The starting design is a nanobody that sits against a mostly helical surface of its target, a VRR-NUC domain-containing protein from Arthrobacter agilis, touching it with all three CDR loops. Structures and binding effects here are all computed rather than measured.

Target sequence: MTRFPVLTAAEHRLKMCNAWSEQQLQDKVVQLAEELGWMTFHVYDSRRSNPGWPDLVLVHPVCRRLIIWELKSKNGRATPAQLTWLTALRNLGLNVGIKKPEDWASESIQRELAARADSTIEGTPSA

Starting nanobody: QVQLVESGGGLVQAEGSLRLSCLVSGDADLDNIVGWYRQAPGKQREFVARILDDSFTNYADSVRGRFTISKDNSKKTLYLQMGSLQPEDTAVYYCRLRSKGVYWGQGTQVTVSS

Folding the sequences together gives this model.
Amino acid sequence: MTRFPVLTAAEHRLKMCNAWSEQQLQDKVVQLAEELGWMTFHVYDSRRSNPGWPDLVLVHPVCRRLIIWELKSKNGRATPAQLTWLTALRNLGLNVGIKKPEDWASESIQRELAARADSTIEGTPSA
Amino acid sequence: QVQLVESGGGLVQAEGSLRLSCLVSGDADLDNIVGWYRQAPGKQREFVARILDDSFTNYADSVRGRFTISKDNSKKTLYLQMGSLQPEDTAVYYCRLRSKGVYWGQGTQVTVSS
Repeated sequence: MTRFPVLTAAEHRLKMCNAWSEQQLQDKVVQLAEELGWMTFHVYDSRRSNPGWPDLVLVHPVCRRLIIWELKSKNGRATPAQLTWLTALRNLGLNVGIKKPEDWASESIQRELAARADSTIEGTPSA
Repeated sequence: QVQLVESGGGLVQAEGSLRLSCLVSGDADLDNIVGWYRQAPGKQREFVARILDDSFTNYADSVRGRFTISKDNSKKTLYLQMGSLQPEDTAVYYCRLRSKGVYWGQGTQVTVSS
């Protein structure tokens, strides 16, 4: 007769990741993205940029993919300016969103970055 | 002064198994992104497997289910357990470490005969 363990590996990973700052999440995302062949652009000095532009732009020139993410800590929230930008970009059909440490702990970010587009994709409906 | 040294390559029959090792020495450890790549004659070097944060593993479609990446942080060693090997797996296998910079090993030859 077995019982559930006190904390699964997945539950432990979530707890650890939820302590991350926004910068720590960004560092993990950028390091992996560059390893996977993404060109990365991230805003370090948003004080001199239009308000609300998303923090991270990822371009994969070989797979011909573009991702634009706003990164937040567990308790962080998108500002109204950020939501305005994300909505406008999504209405253009771009892959945009808000990512939090839980998205790293679940491995959702890693799977999305590692996913390969069909080599002939130029507008795949489900992509 | 980071060095990566692969070992464990050799000749094996199809459907056989082989375990590659990569010893990391110098001023780096395995807390970074580490993985395996391979290059067959006349082809581009291609991704095989990677591991990060001791938990997330990622495999090329061609090896998923047959190869297993693992590491031993105390020995600073990355492993690739290769099973159900096929002639198409014949290549030079390279260890790769991404930290503040990117480092490659010199490679180890794996040859799978039919």

Numbering runs sequentially along each chain. The binder's CDR1 lays Ile33 against target Gln31, Leu32 and Glu35. In CDR2, Arg50 rests on target Leu36, Leu52 covers Leu32 and Trp104, Asp53 bonds to Lys28 and Trp104, and Phe56 lies across Glu107, Gln110 and Arg111. In CDR3, Arg96 and Arg98 form salt bridges with target Glu35, and Arg98 also with Glu34.

Each candidate carries binder mutations and is compared with the parent, the best design so far.

## Candidate 1

Ile33→Val + Ser55→Asp makes predicted binding weaker, with no reliable pose. Valine may be too short to cover target Gln31, Leu32 and Glu35, while aspartate puts negative charge where Ser55 grazes target Glu107 and Arg13. Either could be responsible.

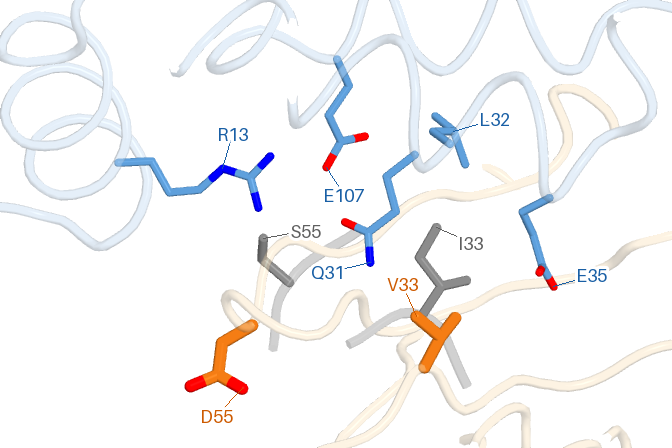
Ile33→Val + Ser55→Asp near target Arg13, Gln31, Leu32, Glu35 and Glu107, with old side chains gray, new ones orange and target residues blue. The close-ups each come from a single predicted structure, whose polar contacts are dashed; the text goes by what most predictions agree on, which may be fewer bonds.

## Candidate 2

Carrying Asp31→Asn + Arg96→Lys, the binder is predicted to bind better than the parent. Lys96 keeps the salt bridge to target Glu35, and binder Arg50 now joins it. Asn31 brushes target Lys28, where aspartate had no stable contact. The added charge pairing may explain the gain, though neither mutation is isolated. This becomes the parent.

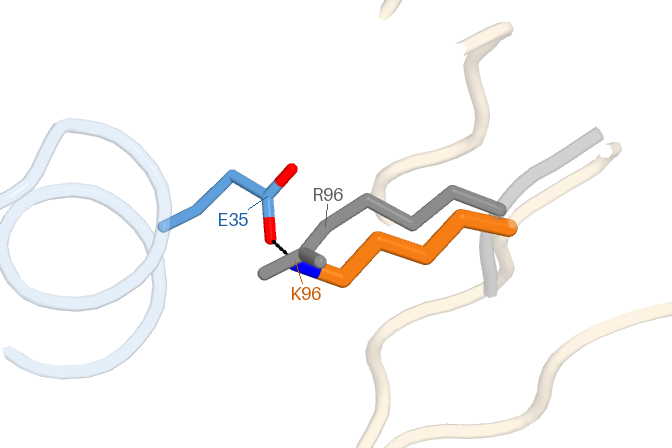
Arg96→Lys beside target Glu35.

## Candidate 3

If the binder takes on Lys96→Asn, its engagement will likely be severely impaired. No dependable pose emerges. Lysine, like arginine before it, pairs with target Glu35, and asparagine presumably lacks both the reach and the charge.

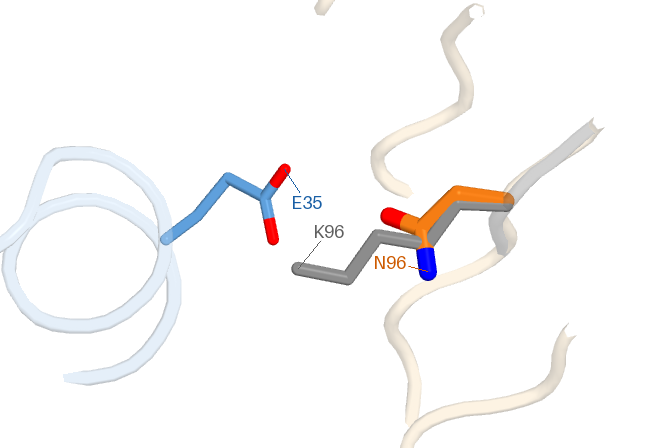
Lys96→Asn overlaid on the parent's pose, with target Glu35.

## Candidate 4

Computed for Arg50→Asn: much weaker binding, and no clear placement on the target. In the parent, CDR2's Arg50 lies against target Glu35 and Leu36 and forms a salt bridge with the glutamate. A short, neutral amide probably does neither job.

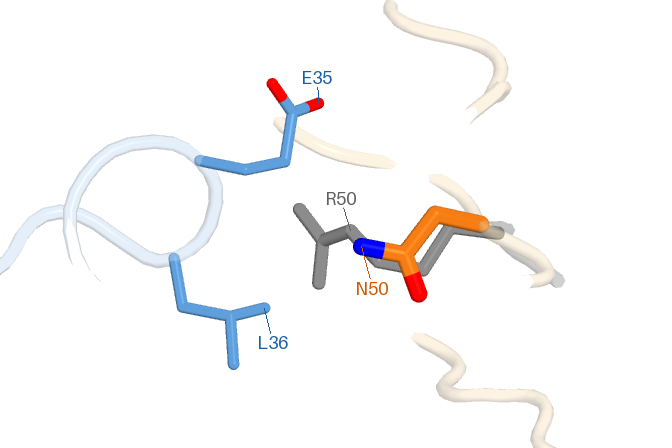
Arg50→Asn near target Glu35 and Leu36.

## Candidate 5

Asn31→Asp + Asn58→Gln + Lys96→Arg makes predicted binding far weaker, leaving the pose uncertain. This undoes candidate 2 and lengthens CDR2 residue 58, which only grazes target Leu36 and Ala114. The starting design docks with Asp31 and Arg96, so glutamine may add to the damage, although those light contacts don't show how.

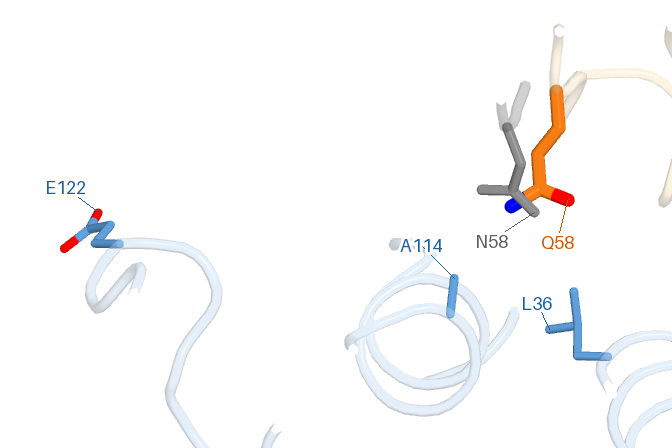
Asn58→Gln near target Leu36, Ala114 and Glu122.

## Candidate 6

With Phe56→Ser, the binder is predicted to be greatly impaired and has no trustworthy pose. The parent's ring spreads over target Glu107, Gln110, Arg111 and Ala114. Serine likely leaves that broad patch uncovered.

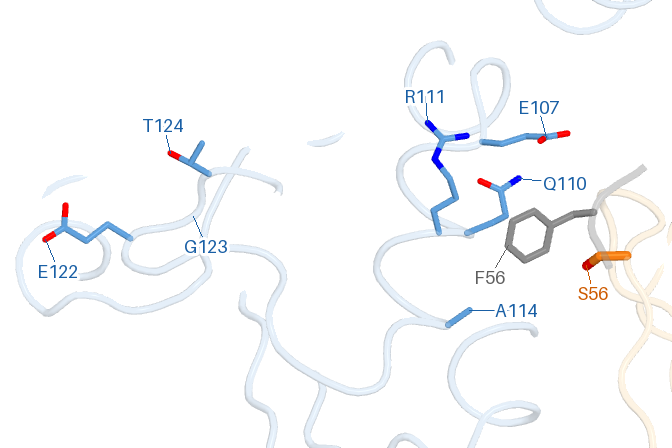
Phe56→Ser with target Glu107, Gln110, Arg111 and Ala114.

## Candidate 7

If the binder takes on Phe56→Trp, its engagement will likely be enhanced. The pose shifts, and tryptophan keeps phenylalanine's contacts with target Glu107, Gln110 and Ala114 while giving up Arg111. Taken with the serine result, this suggests the patch rewards a large, flat ring. Trp56 is carried forward.

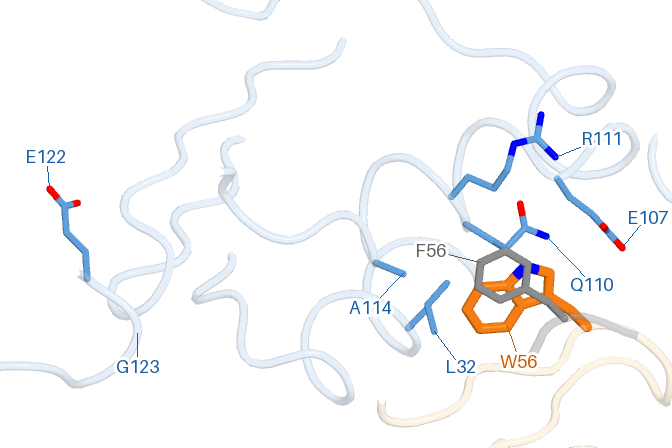
Phe56→Trp among target Leu32, Glu107, Gln110, Arg111 and Ala114.

## Candidate 8

Computed for Asn58→Asp: essentially unaltered binding. Both side chains only brush target Leu36 and Ala114, so this edge position seems to accept a charge when the size stays the same. The parent keeps Asn58.

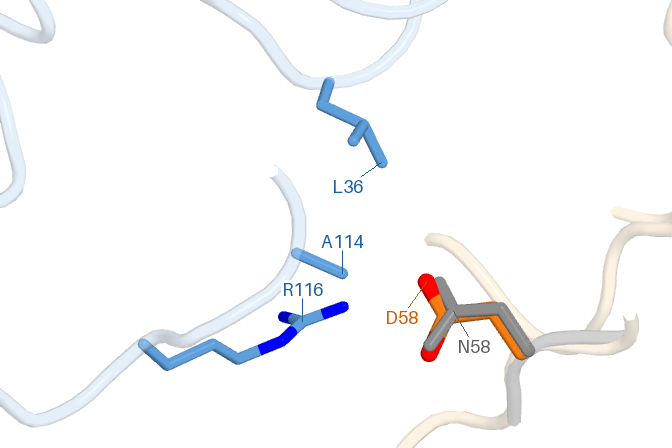
Asn58→Asp near target Leu36, Ala114 and Arg116.

## Candidate 9

Ile33→Phe + Arg50→Asn + Ser99→Thr makes predicted binding much weaker, with no convincing pose. Arg50→Asn, which removes a salt bridge to target Glu35, is already damaging alone in candidate 4. That obscures any effect of the bulkier ring by target Leu32, or of threonine where CDR3's Ser99 skims target Gln31.

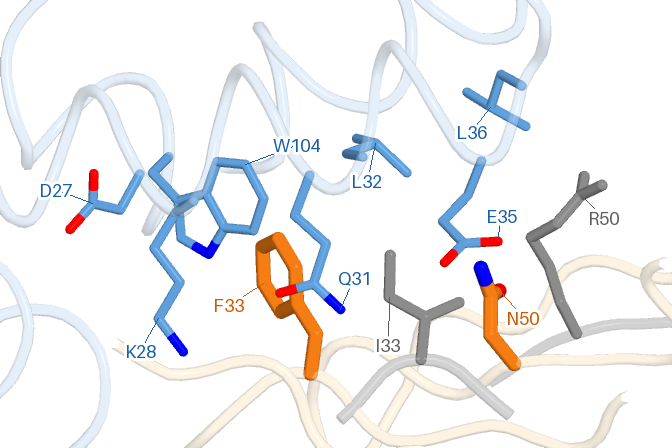
Ile33→Phe + Arg50→Asn near target Gln31, Leu32, Glu35 and Leu36.

## Candidate 10

Carrying Asp53→Leu, the binder is predicted to fall far behind the parent and cannot be placed reliably. Asp53 forms a salt bridge with target Lys28 and a hydrogen bond with Trp104. Leucine is similar in shape but can make neither, which probably explains the drop.

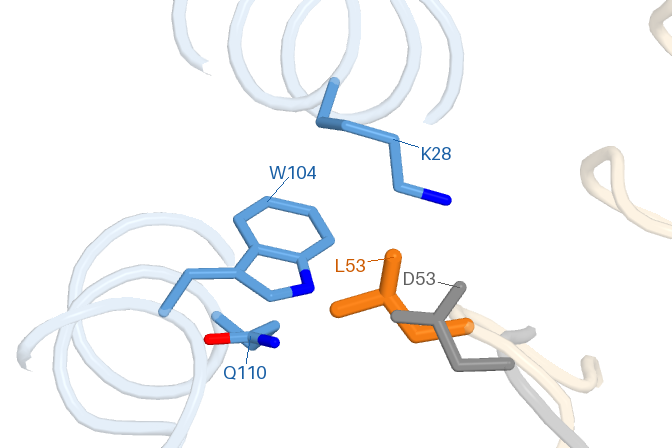
Asp53→Leu overlaid on the parent's pose, with target Lys28, Trp104 and Gln110.

## Candidate 11

If the binder takes on Arg50→Pro, its engagement will likely be badly impaired. The pose becomes uncertain. Like asparagine, proline cannot replace arginine's salt bridge to target Glu35 or its reach toward Leu36, and it may also distort the binder's strand.

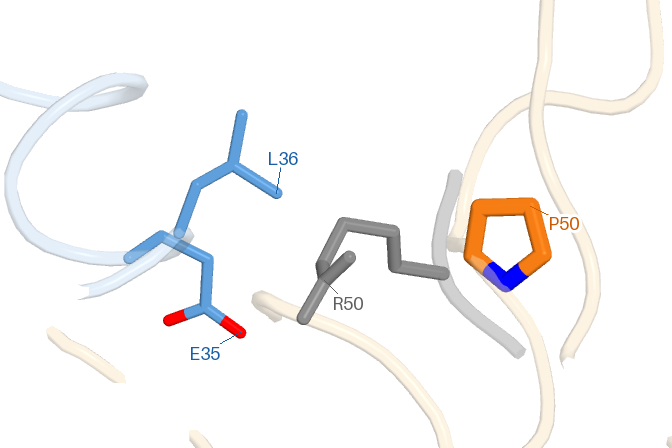
Arg50→Pro overlaid on the parent's pose, with target Glu35 and Leu36.

## Candidate 12

Computed for Asp29→Ser + Asn32→Tyr + Ser55→Asn: much tighter binding. The mutated residues themselves do little at the interface. Position 29 has no lasting contact either way, Tyr32 grazes target Gln31 as asparagine did, and Asn55 loses serine's faint contacts with target Arg13 and Glu107.

Their neighbors change more. The backbone of binder Asn31 now hydrogen-bonds to target Gln31, Leu52 settles against target Leu32, and Asp54 takes over the hydrogen bond to target Trp104 from Asp53. Better-seated loops are a plausible explanation, but no single mutation can be credited. All three enter the parent.

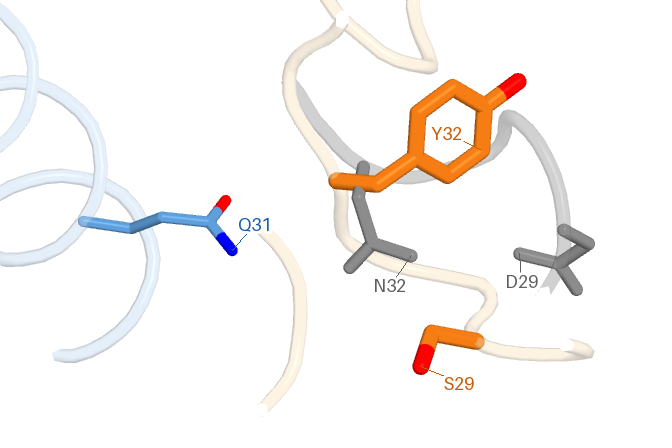
Asn32→Tyr + Asp29→Ser, with target Gln31.

## Candidate 13

Ile33→Thr makes predicted binding far weaker. Threonine keeps contact with target Glu35 but loses Gln31 and Leu32, and the pose shifts. Binder Asn31 loses its backbone hydrogen bond, and Arg98 stops resting on target Gln31 and Glu34. A new salt bridge from binder Asp54 to target Lys28 does not compensate. The smaller, polar side chain seems unable to hold this patch together.

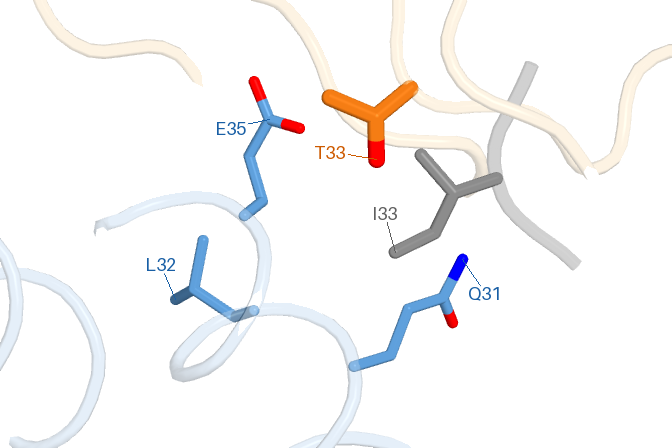
Ile33→Thr against target Gln31, Leu32 and Glu35.

## Candidate 14

With Ile33→Phe, the binder is predicted to be greatly impaired relative to the parent. The ring touches target Gln31 and Leu32 but loses Glu35, and the same Asn31 and Arg98 contacts disappear as with threonine. Hydrophobicity alone is apparently not enough, and isoleucine's size and shape seem to matter too.

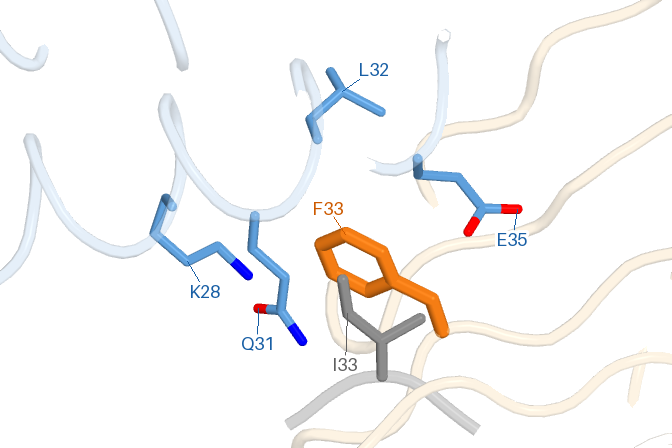
Ile33→Phe against target Lys28, Gln31, Leu32 and Glu35.

## Candidate 15

If the binder takes on Leu52→Val + Asn58→Leu + Ser99→Asn, its engagement will likely be sharply reduced, with no dependable pose. Valine may fall short of target Leu32 and Trp104, which Leu52 covers. Asn58 and Ser99 touch the target only lightly, but their replacements cannot be ruled out as causes.

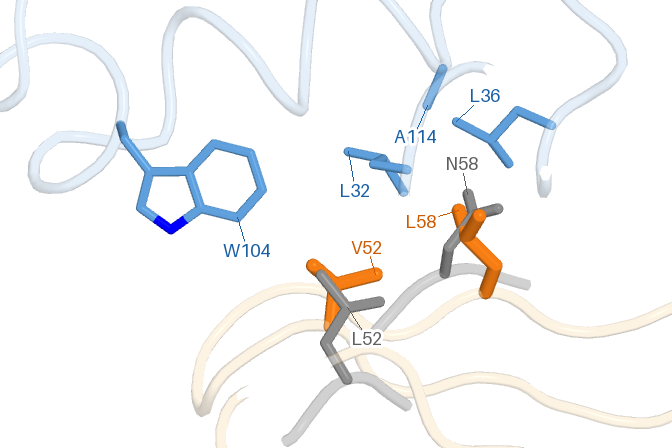
Leu52→Val + Asn58→Leu near target Leu32, Leu36, Trp104 and Ala114.

## Candidate 16

Computed for Asp53→Leu on the current parent: much weaker binding, again without a reliable pose. Binder Asp54 now supplies the hydrogen bond to target Trp104, so this result points more specifically to the salt bridge between Asp53 and target Lys28.

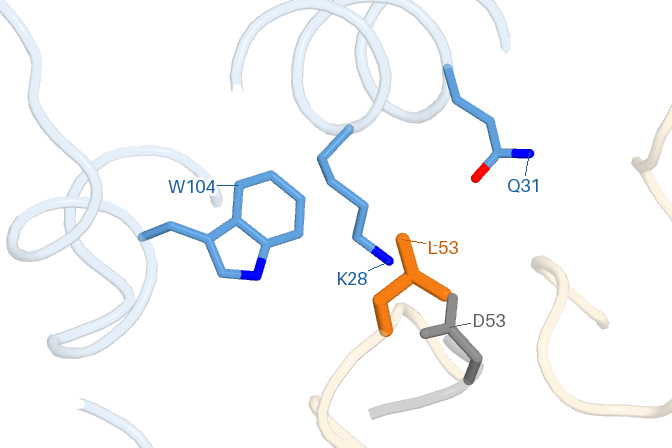
Asp53→Leu overlaid on the parent's pose, with target Lys28, Gln31 and Trp104.

## Candidate 17

Arg50→Met + Leu52→Ile + Arg98→Tyr makes predicted binding far weaker and leaves no clear pose. Both arginines form salt bridges with target Glu35 in the parent, and Arg98 also lies along Gln31 and Glu34. Losing those charges is the likeliest cause, though isoleucine's different branching beside target Leu32 and Trp104 could contribute.

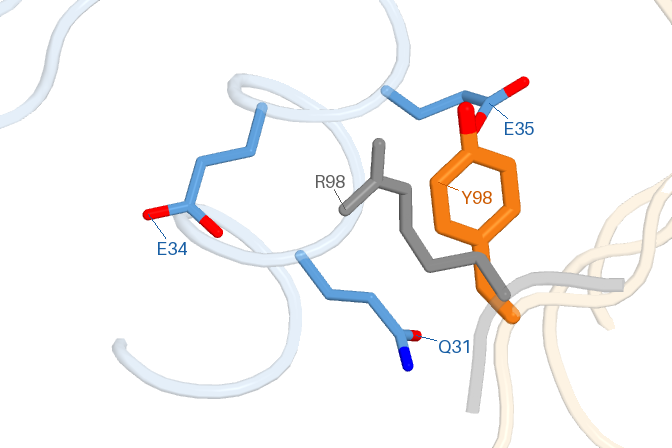
Arg98→Tyr overlaid on the parent's pose, with target Gln31, Glu34 and Glu35.

## The resulting design and what the target favors

The best design is candidate 12, which carries Asp29→Ser + Asp31→Asn + Asn32→Tyr + Ser55→Asn + Phe56→Trp + Arg96→Lys. It is predicted to bind far better than the start, and its interface is modelled with confidence.

Final sequence: QVQLVESGGGLVQAEGSLRLSCLVSGDASLNYIVGWYRQAPGKQREFVARILDDNWTNYADSVRGRFTISKDNSKKTLYLQMGSLQPEDTAVYYCKLRSKGVYWGQGTQVTVSS

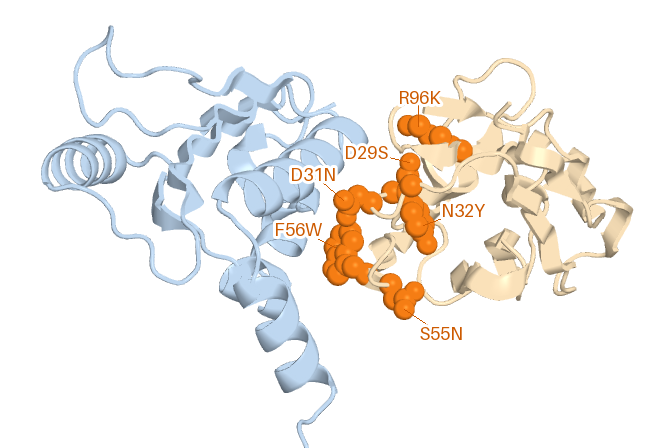
The final complex, with the target pale blue, the binder pale orange and side chains that differ from the start as orange spheres.

The predictions favor long, positively charged side chains around target Glu35. Binder Arg50, Lys96 and Arg98 all pair with it, and framework Tyr37 adds a hydrogen bond. Positions 50 and 96 have support from single mutations, while 98 is only changed in combination. Target Lys28 calls for the opposite charge, supplied by Asp53.

For packing, the predictions favor isoleucine at 33 against target Gln31, Leu32 and Glu35, and a large aromatic at 56, with tryptophan the best tried. Leu52 over target Leu32 and Trp104 looks worth keeping, though it is never changed alone. So do the hydrogen bonds from binder Asp54 to target Trp104 and from the binder's Asn31 backbone to target Gln31. Position 58 accepts asparagine or aspartate, and framework Asp61 sits near target Asp118, a possible repulsion left untested.

The changes to avoid, by these predictions, are removing the charge at 50, 53 or 96, shrinking the ring at 56 to a small polar group, and putting either a smaller polar residue or a bulky ring at 33.